# A helical binder on prefoldin subunit alpha, change by change

## The surface being covered

The binder covers a surface built from two kinds of structure. Helices of the target supply a long face with greasy patches and charged residues side by side, while neighboring strands add a row of isoleucines ending in an acidic residue. A loop sits at the edge. The target is prefoldin subunit alpha from the archaeon Thermoplasmatales archaeon E-plasma; prefoldin is a chaperone that captures unfolded proteins.

Every structure and every outcome below was computed, and none was measured in a laboratory.

Target sequence: MIRLTENEQEITLSQEIQYLQNIIESTDRQISVLSKGAEDYLRALSVLEESAIESSGDVRISIGGGVFVKARIESSKPLIIPIGSGIFIEESPDQTKERLKKLISDINATLENMNAQRKVAASQYEQLISMMRENAGKKE

Starting binder, 82 residues: SRKKRRVLRLARRGLRVFRRSVGDPMEIILMRHAIDQLAETEDPRRLARALLAAFRSAERRYRIASPEFEELLRELEEVAAS

This is the structural model for those sequences.
């Protein structure tokens, strides 16, 4: 340790602890977003797998103020699907099920990677906190 | 086709720039899946137009400021207009 004094080491250690806290916090926010997205796509997939749309021909749509209009689901027509960045396409229910399965799989794989990254960052954070306590004890 | 393969290479380049410019992992996943879905388009002109629209929308939405991205958009315009 030829470039840093003991005091400079403590400042650097404190800065690295703050950096790790920020990473953990950011990762947690991203995990929350991805988890909610996966849940939403799973609900859509569940509806399609149960063929509930085909059995729900006549429905009511709220237009506010407790007023409904009658509507009819066109089960013989393709679904209208968002595919990201504000883009929509028409797909058959079978194509949509396959695409939703792939999308959910990719989200879950990303969540596993992010949880692993969080675990590493949390372990590094704990190690630096322990080093900081040890240095503080030596100064006493 | 050769034109379609060129357009797909441009899409992969655009995705790389998008990943570097946008830190939201959900948006990256969605963009990759959008490209995969659009790649089923056989007509390279239609594919280039669709990709151009998607990347321009992403550029505005995320304020991507990349010369590499601008060159890629110009190349997509050339294919779309051909």

In the starting model, the binder's helix 2 did most of the work. At its beginning, P25 and M26 lay against target residues Q30, L34, G37, I107 and M114. Further along, I29 and L30 met D106, I107, T110 and L103, R32 formed a salt bridge with D106, and H33 reached K102, L103 and D106. Beyond them, A34 touched I83, and Q37 lay on I89 and hydrogen-bonded to E91.

## Helix 2 and its neighbors

The first design combined P25E and M26R, at the beginning of helix 2. It was a predicted loss, so the starting binder remained the best design so far. P25 had rested on target residues Q30, L34 and M114, and M26 on L34, G37 and I107; neither replacement could be placed with confidence. One possible reason is that arginine puts a charge where methionine had offered a greasy surface, but the pair does not separate the two changes.

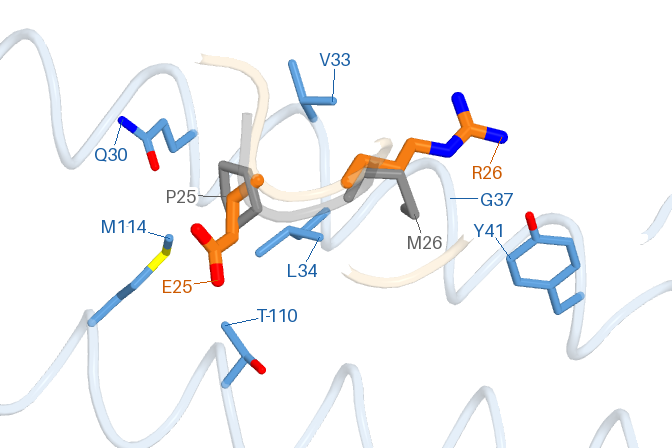
Close-up of P25E and M26R, with the old side chains gray, the new ones orange and target residues including Q30, L34 and M114 blue. Only one of the repeated predictions is pictured each time, with dashes for its possible hydrogen bonds; a bond that most other predictions lack is treated as absent in the text.

The next design carried A53E, on helix 3. In silico it was level with the starting binder, which stayed in place. Neither the alanine nor the glutamate had a lasting contact with the target, which fits the absence of any clear effect.

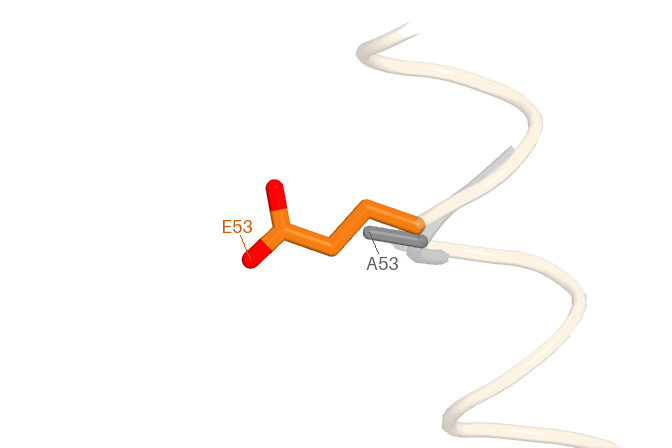
Close-up of A53E, with no target residue close enough to be drawn.

L30P and Q37V came together on helix 2, and the design underperformed the starting binder in silico. Nothing was carried forward. L30 had packed against target L103, while Q37 had covered I89 and hydrogen-bonded to E91; the model gave no dependable position for either new side chain. Proline tends to disrupt the middle of a helix, which may account for the loss, though the share owed to Q37V is unknown.

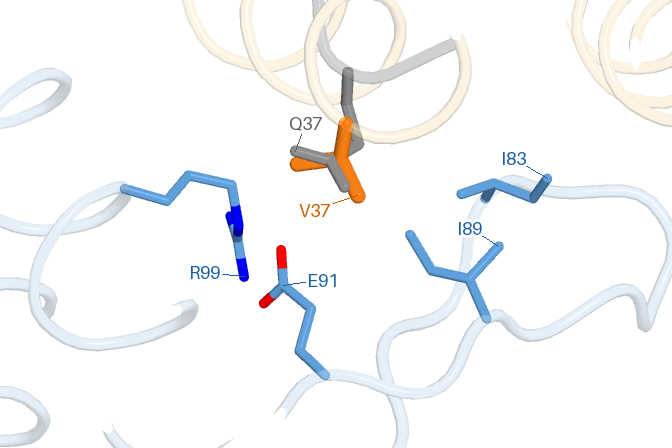
Close-up of Q37V, with target residues I83, I89, E91 and R99.

M31Y, also on helix 2, was a predicted loss, and the starting binder was kept. M31 had made only a glancing contact with target S85, and the tyrosine's placement was uncertain. The old contact was too slight to explain the result by itself; the larger, more rigid aromatic side chain may simply have fitted poorly.

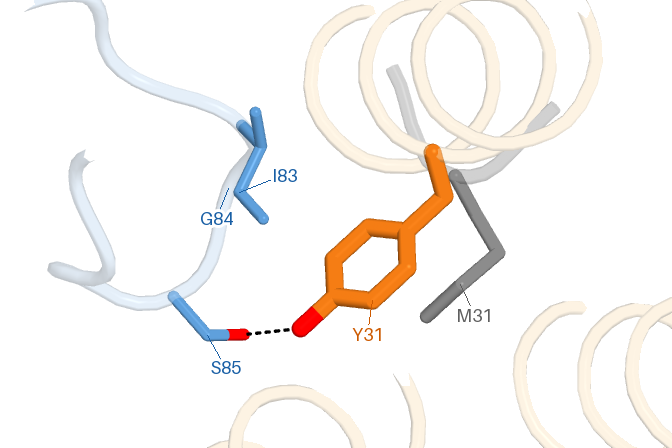
Close-up of M31Y, with target residues I83, G84 and S85.

With G23N, in the loop before helix 2, the prediction hardly moved, and the starting binder still stood. Glycine and asparagine alike just grazed target Q30. The added polar side chain brought no new contact, consistent with the even result.

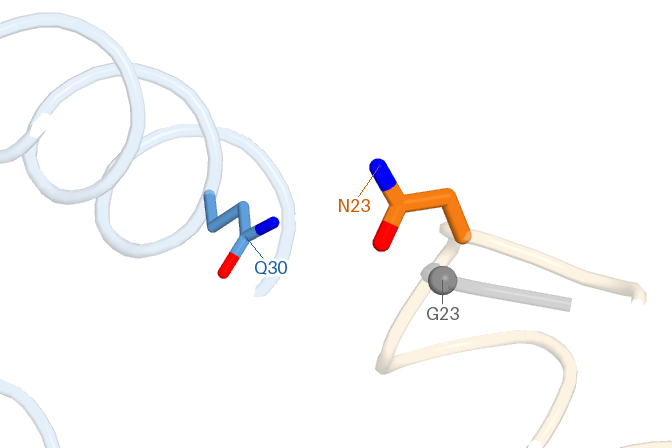
Close-up of G23N, with target residue Q30.

## The beginning of helix 2

P25Q changed the first contact residue of helix 2 on its own. It was a large predicted gain over the starting binder and became the best design so far. P25 had packed on target Q30, L34 and M114. Q25 kept Q30 and M114, exchanged L34 for T110, and made a hydrogen bond to Q30 through its backbone; the backbone of G23 gained one to the same residue. Proline's ring restricts its backbone and limits its hydrogen bonding, so its removal probably made this arrangement easier.

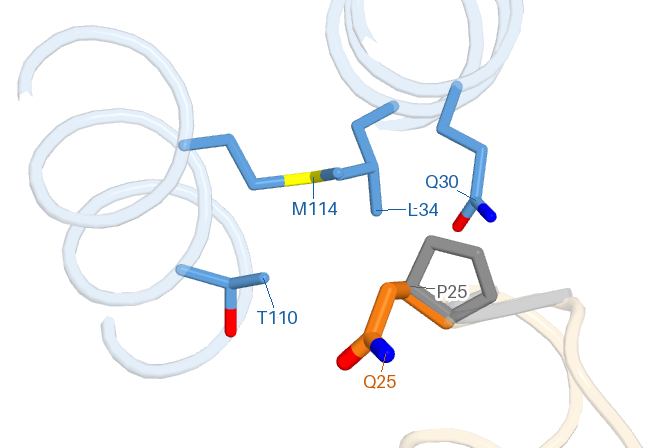
Close-up of P25Q, with target residues Q30, L34, T110 and M114.

The following design put proline back, as Q25P, and added Q37L. It fell behind the best design so far in silico, so Q25 and Q37 were both retained. P25 returned to packing on target Q30, L34 and M114, without the backbone hydrogen bond. At position 37, leucine lay on I89 just as glutamine had. The lost hydrogen bond is the likelier cause, but this pair alone cannot settle it.

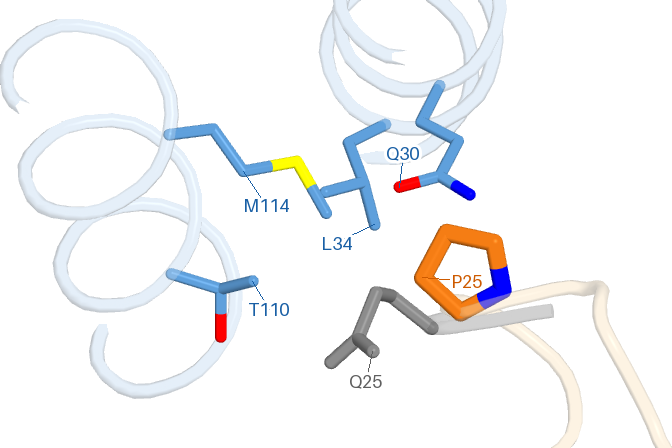
Close-up of Q25P, with target residues Q30, L34, T110 and M114.

## The middle of helix 2 and the S85 loop

L30A on helix 2 was paired with S57Y on helix 3. The result was a large predicted loss, and the P25Q design remained the reference. L30 had packed on target L103, and the side chain of S57 had hydrogen-bonded to the backbone of S85. Neither new residue settled into a trustworthy position. A bulky tyrosine in place of a small serine may have been hard to accommodate, but the two changes were never tested apart.

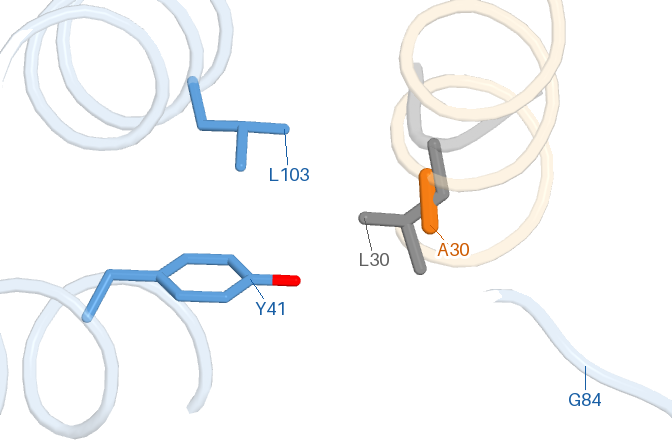
Close-up of L30A, with target residues Y41, G84 and L103.

R32F replaced a charged residue of helix 2 with an aromatic one. It was a predicted loss, and R32 was kept. The arginine had formed a salt bridge with target D106, whereas the phenylalanine found no lasting partner. A large greasy ring is probably a poor match for a spot beside an acidic residue.

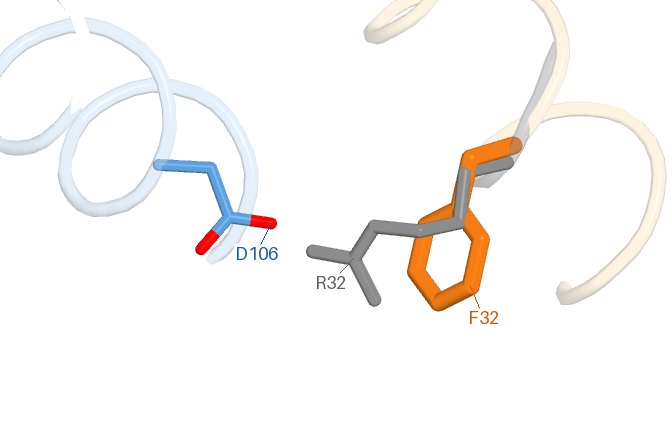
Close-up of R32F, with target residue D106.

## Positions 30 and 37

Q37L was next tested alone. Its prediction was on a par with the best design so far, which was left unchanged. Glutamine had rested on target I89; leucine rested on I89 and R99, while the binder's A34 lost its contact with I83. That trade may explain the even outcome. It also makes the earlier loss of the Q25P and Q37L pair hard to blame on Q37L, and points instead to the returned proline.

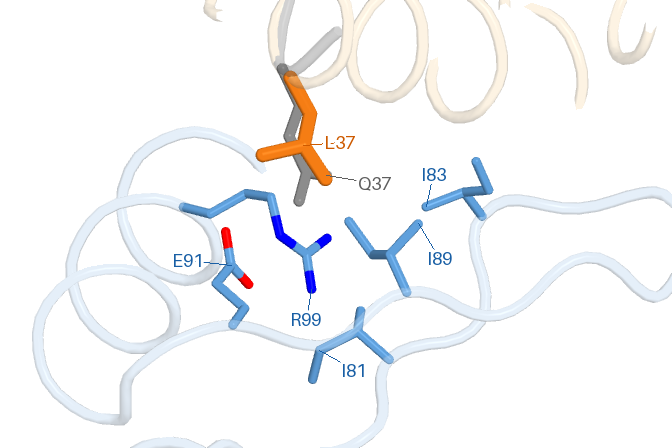
Close-up of Q37L, with target residues I81, I83, I89, E91 and R99.

The same Q37L then appeared with L30Q. This design outperformed the best so far in silico and took its place, carrying both changes forward. L30 had packed on target L103; the binder's new Q30 hydrogen-bonded to target Y41 instead. L37 kept the contact with I89. Since Q37L alone had made no clear difference, the gain seems to depend on L30Q, either by itself or in combination with L37. A polar side chain able to pair with the tyrosine is a plausible reason.

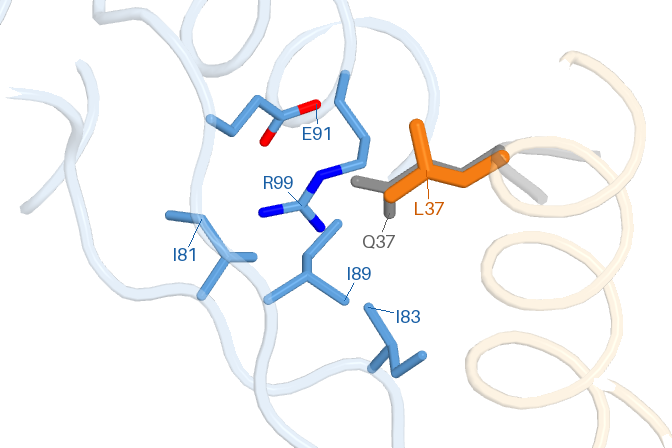
Close-up of Q37L, with target residues I81, I83, I89, E91 and R99.

## Charges along helix 2

R32E reversed a charge on helix 2, and A58K added one on helix 3. Together they left the prediction about where it was, so neither was adopted. The salt bridge between R32 and target D106 gave way to two acidic residues close together, and L37 lost its contact with I89. Position 58 had no lasting contact before or after. Like charges would be expected to repel, so the contacts do not explain why the design held level.

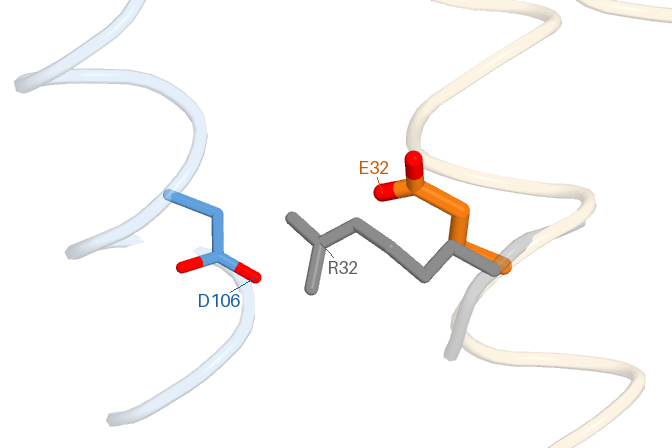
Close-up of R32E, with target residue D106.

H33D and E40R, both on helix 2, were introduced together. The pair gave a predicted gain and became the new best design so far. H33 had packed on target K102 and L103 and hydrogen-bonded to D106; D33 packed on R99 and L103 and formed a salt bridge with R99. E40 had lacked a steady contact, while R40 packed on E91 and formed a salt bridge with it.

Other contacts shifted too. M26 exchanged target G37 for Y41, I29 let go of T110, the binder's Q30 lost its hydrogen bond to Y41, and R32 came near the like-charged K102. Two new pairings of opposite charge are the likeliest source of the gain, but their separate shares are unknown.

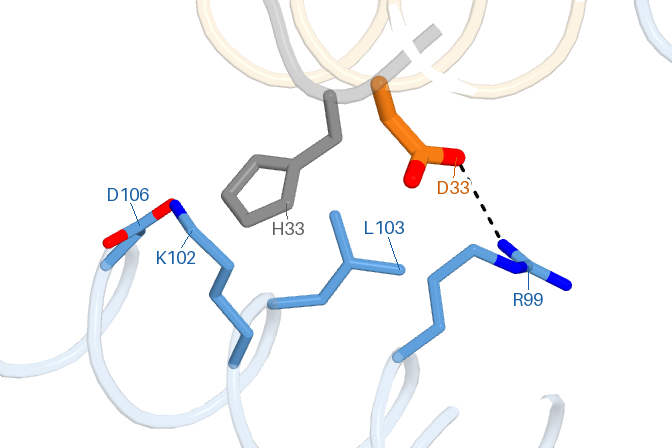
Close-up of H33D, with target residues R99, K102, L103 and D106.

## Helix 3 and the length of helix 2

A53E returned on helix 3, this time with E70D on helix 4. The design was predicted to be no better and no worse than the best so far, which stood. A53 had only grazed target S85; E53 packed on it more firmly. Position 70 touched nothing lasting in either form. The extra contact at the loop evidently counted for little in the prediction.

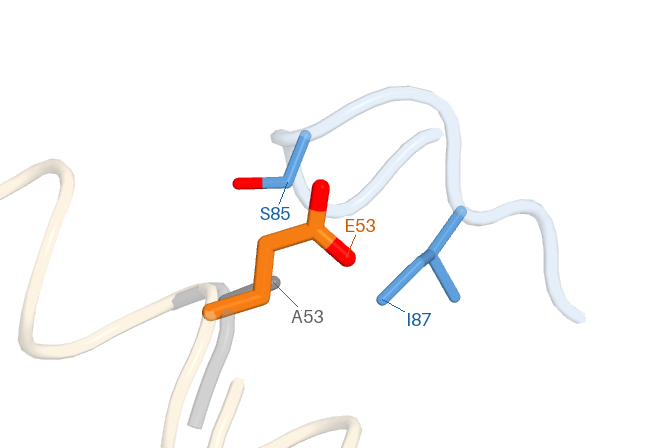
Close-up of A53E, with target residues S85 and I87.

A53E was also combined with R49H, both on helix 3. Again the outcome was a predicted tie, and the best design so far was unchanged. E53 made slight contacts with target S85 and I87, where A53 had grazed S85 alone. Neither R49 nor H49 held a lasting contact, so little at the interface had changed.

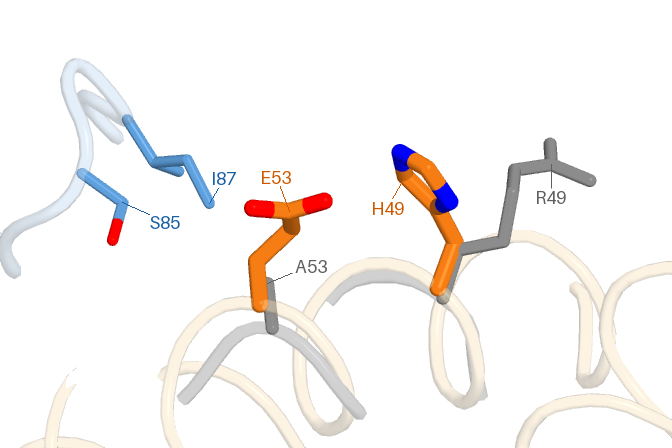
Close-up of A53E and R49H, with target residues S85 and I87.

L37F and L38F exchanged two neighboring leucines of helix 2 for aromatic residues. This was a predicted loss, and both leucines stayed. L37 had covered target I83, I89 and R99, but F37 kept only I89; position 38 packed on I83 in both forms. Elsewhere, Q25 gained packing on target Q30, M26 moved from Y41 back to G37, and the binder's Q30 regained its hydrogen bond to Y41. Those gains did not offset the loss. The larger rings may have suited the space less well, though the pair does not show which one mattered.

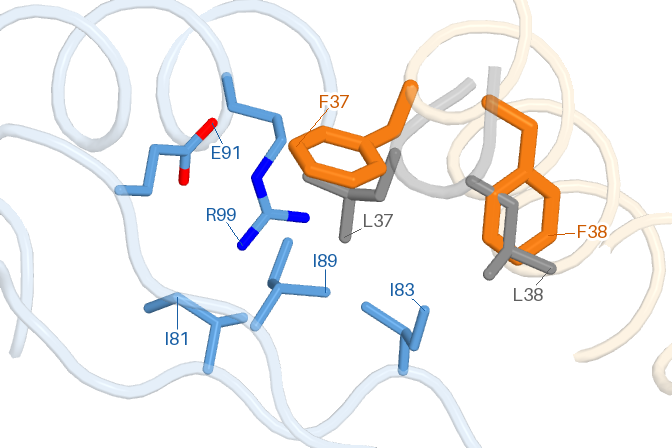
Close-up of L37F and L38F, with target residues I81, I83, I89, E91 and R99.

A53E was then tested by itself against the best design so far. The two were predicted to be equivalent, and alanine was retained. A53's light touch on target S85 was replaced by packing of E53 on I87, and R32 no longer sat close to K102. A charged side chain gains little from lying on a greasy isoleucine, which may be why the new contact brought no visible benefit.

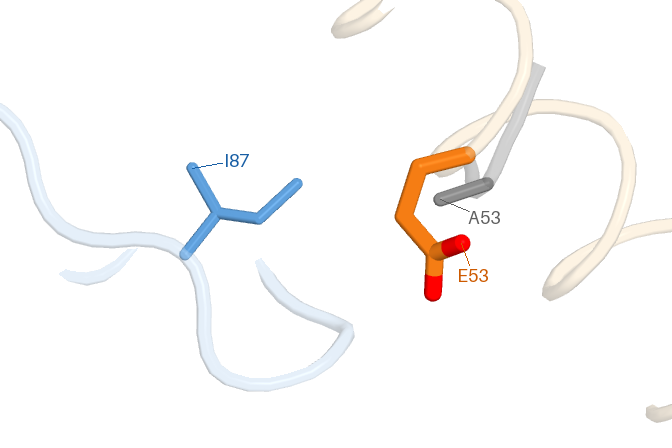
Close-up of A53E, with target residue I87.

Q25E gave position 25 an acidic side chain. The predicted effect was too small to separate it from the best design so far, so Q25 was kept. The backbone hydrogen bond to target Q30 survived. Packing on T110 also remained, but contacts with L34 and M114 disappeared. Keeping the backbone hydrogen bond may have balanced the thinner packing.

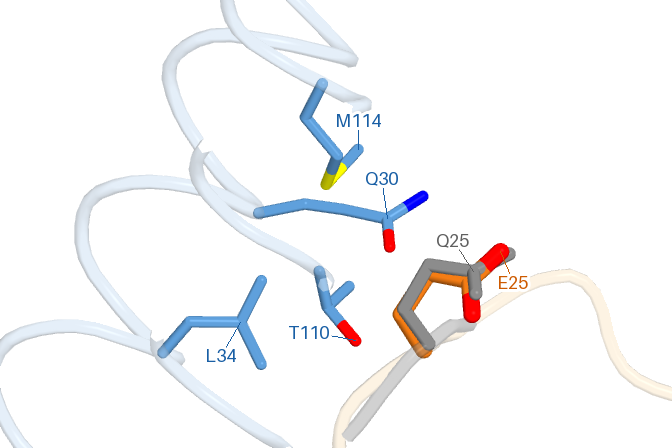
Close-up of Q25E, with target residues Q30, L34, T110 and M114.

The overall best was therefore the design that introduced H33D and E40R on top of P25Q, L30Q and Q37L. Its predicted advantage over the starting binder was large.

Final binder: SRKKRRVLRLARRGLRVFRRSVGDQMEIIQMRDAIDLLARTEDPRRLARALLAAFRSAERRYRIASPEFEELLRELEEVAAS

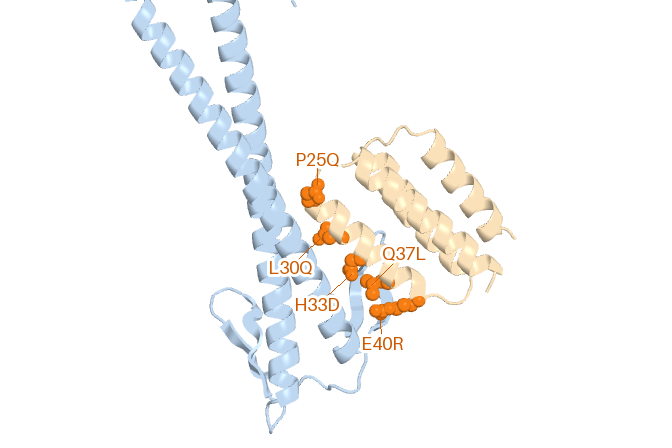
The whole final complex, with the target pale blue, the binder pale orange and the side chains that differ from the start shown as orange spheres.

## What this target wants from a binder

The predictions favor a binder whose helix 2 carries the interface. At position 25, they favor a residue whose backbone can hydrogen-bond to target Q30. Glutamine and glutamate were about equal there, while proline fared worse, making this the best-supported lesson.

Greasy side chains suit the places where the target is greasy. M26 covers V33, L34, Y41 and I107 in the final model, and I29 covers I107. An arginine at 26 was tried only within a losing pair, so the case for methionine is suggestive. Leucines at 37 and 38 match I83 and I89. Glutamine at 37 did equally well when that position was tested alone, and phenylalanine at both positions together was unfavorable.

Position 30 favors glutamine, at least alongside L37. Its hydrogen bond to Y41 was absent from the final model, however, so the reason remains open. Alanine and proline there appeared only in losing pairs.

Charge should be matched to the target: an acidic residue at 33 for R99, and a basic one at 40 for E91. These were tested only together. Position 32 favors a polar side chain over phenylalanine, but its preferred charge is unclear, since glutamate, tested with A58K, held level.

On helix 3, position 53 tolerates alanine or glutamate, and extra contacts there bought nothing visible. A small serine at 57 is the cautious choice, as is methionine at 31 on helix 2. The main things to avoid are proline at 25, a bulky aromatic at 31 or 32, and, more tentatively, proline in the middle of helix 2.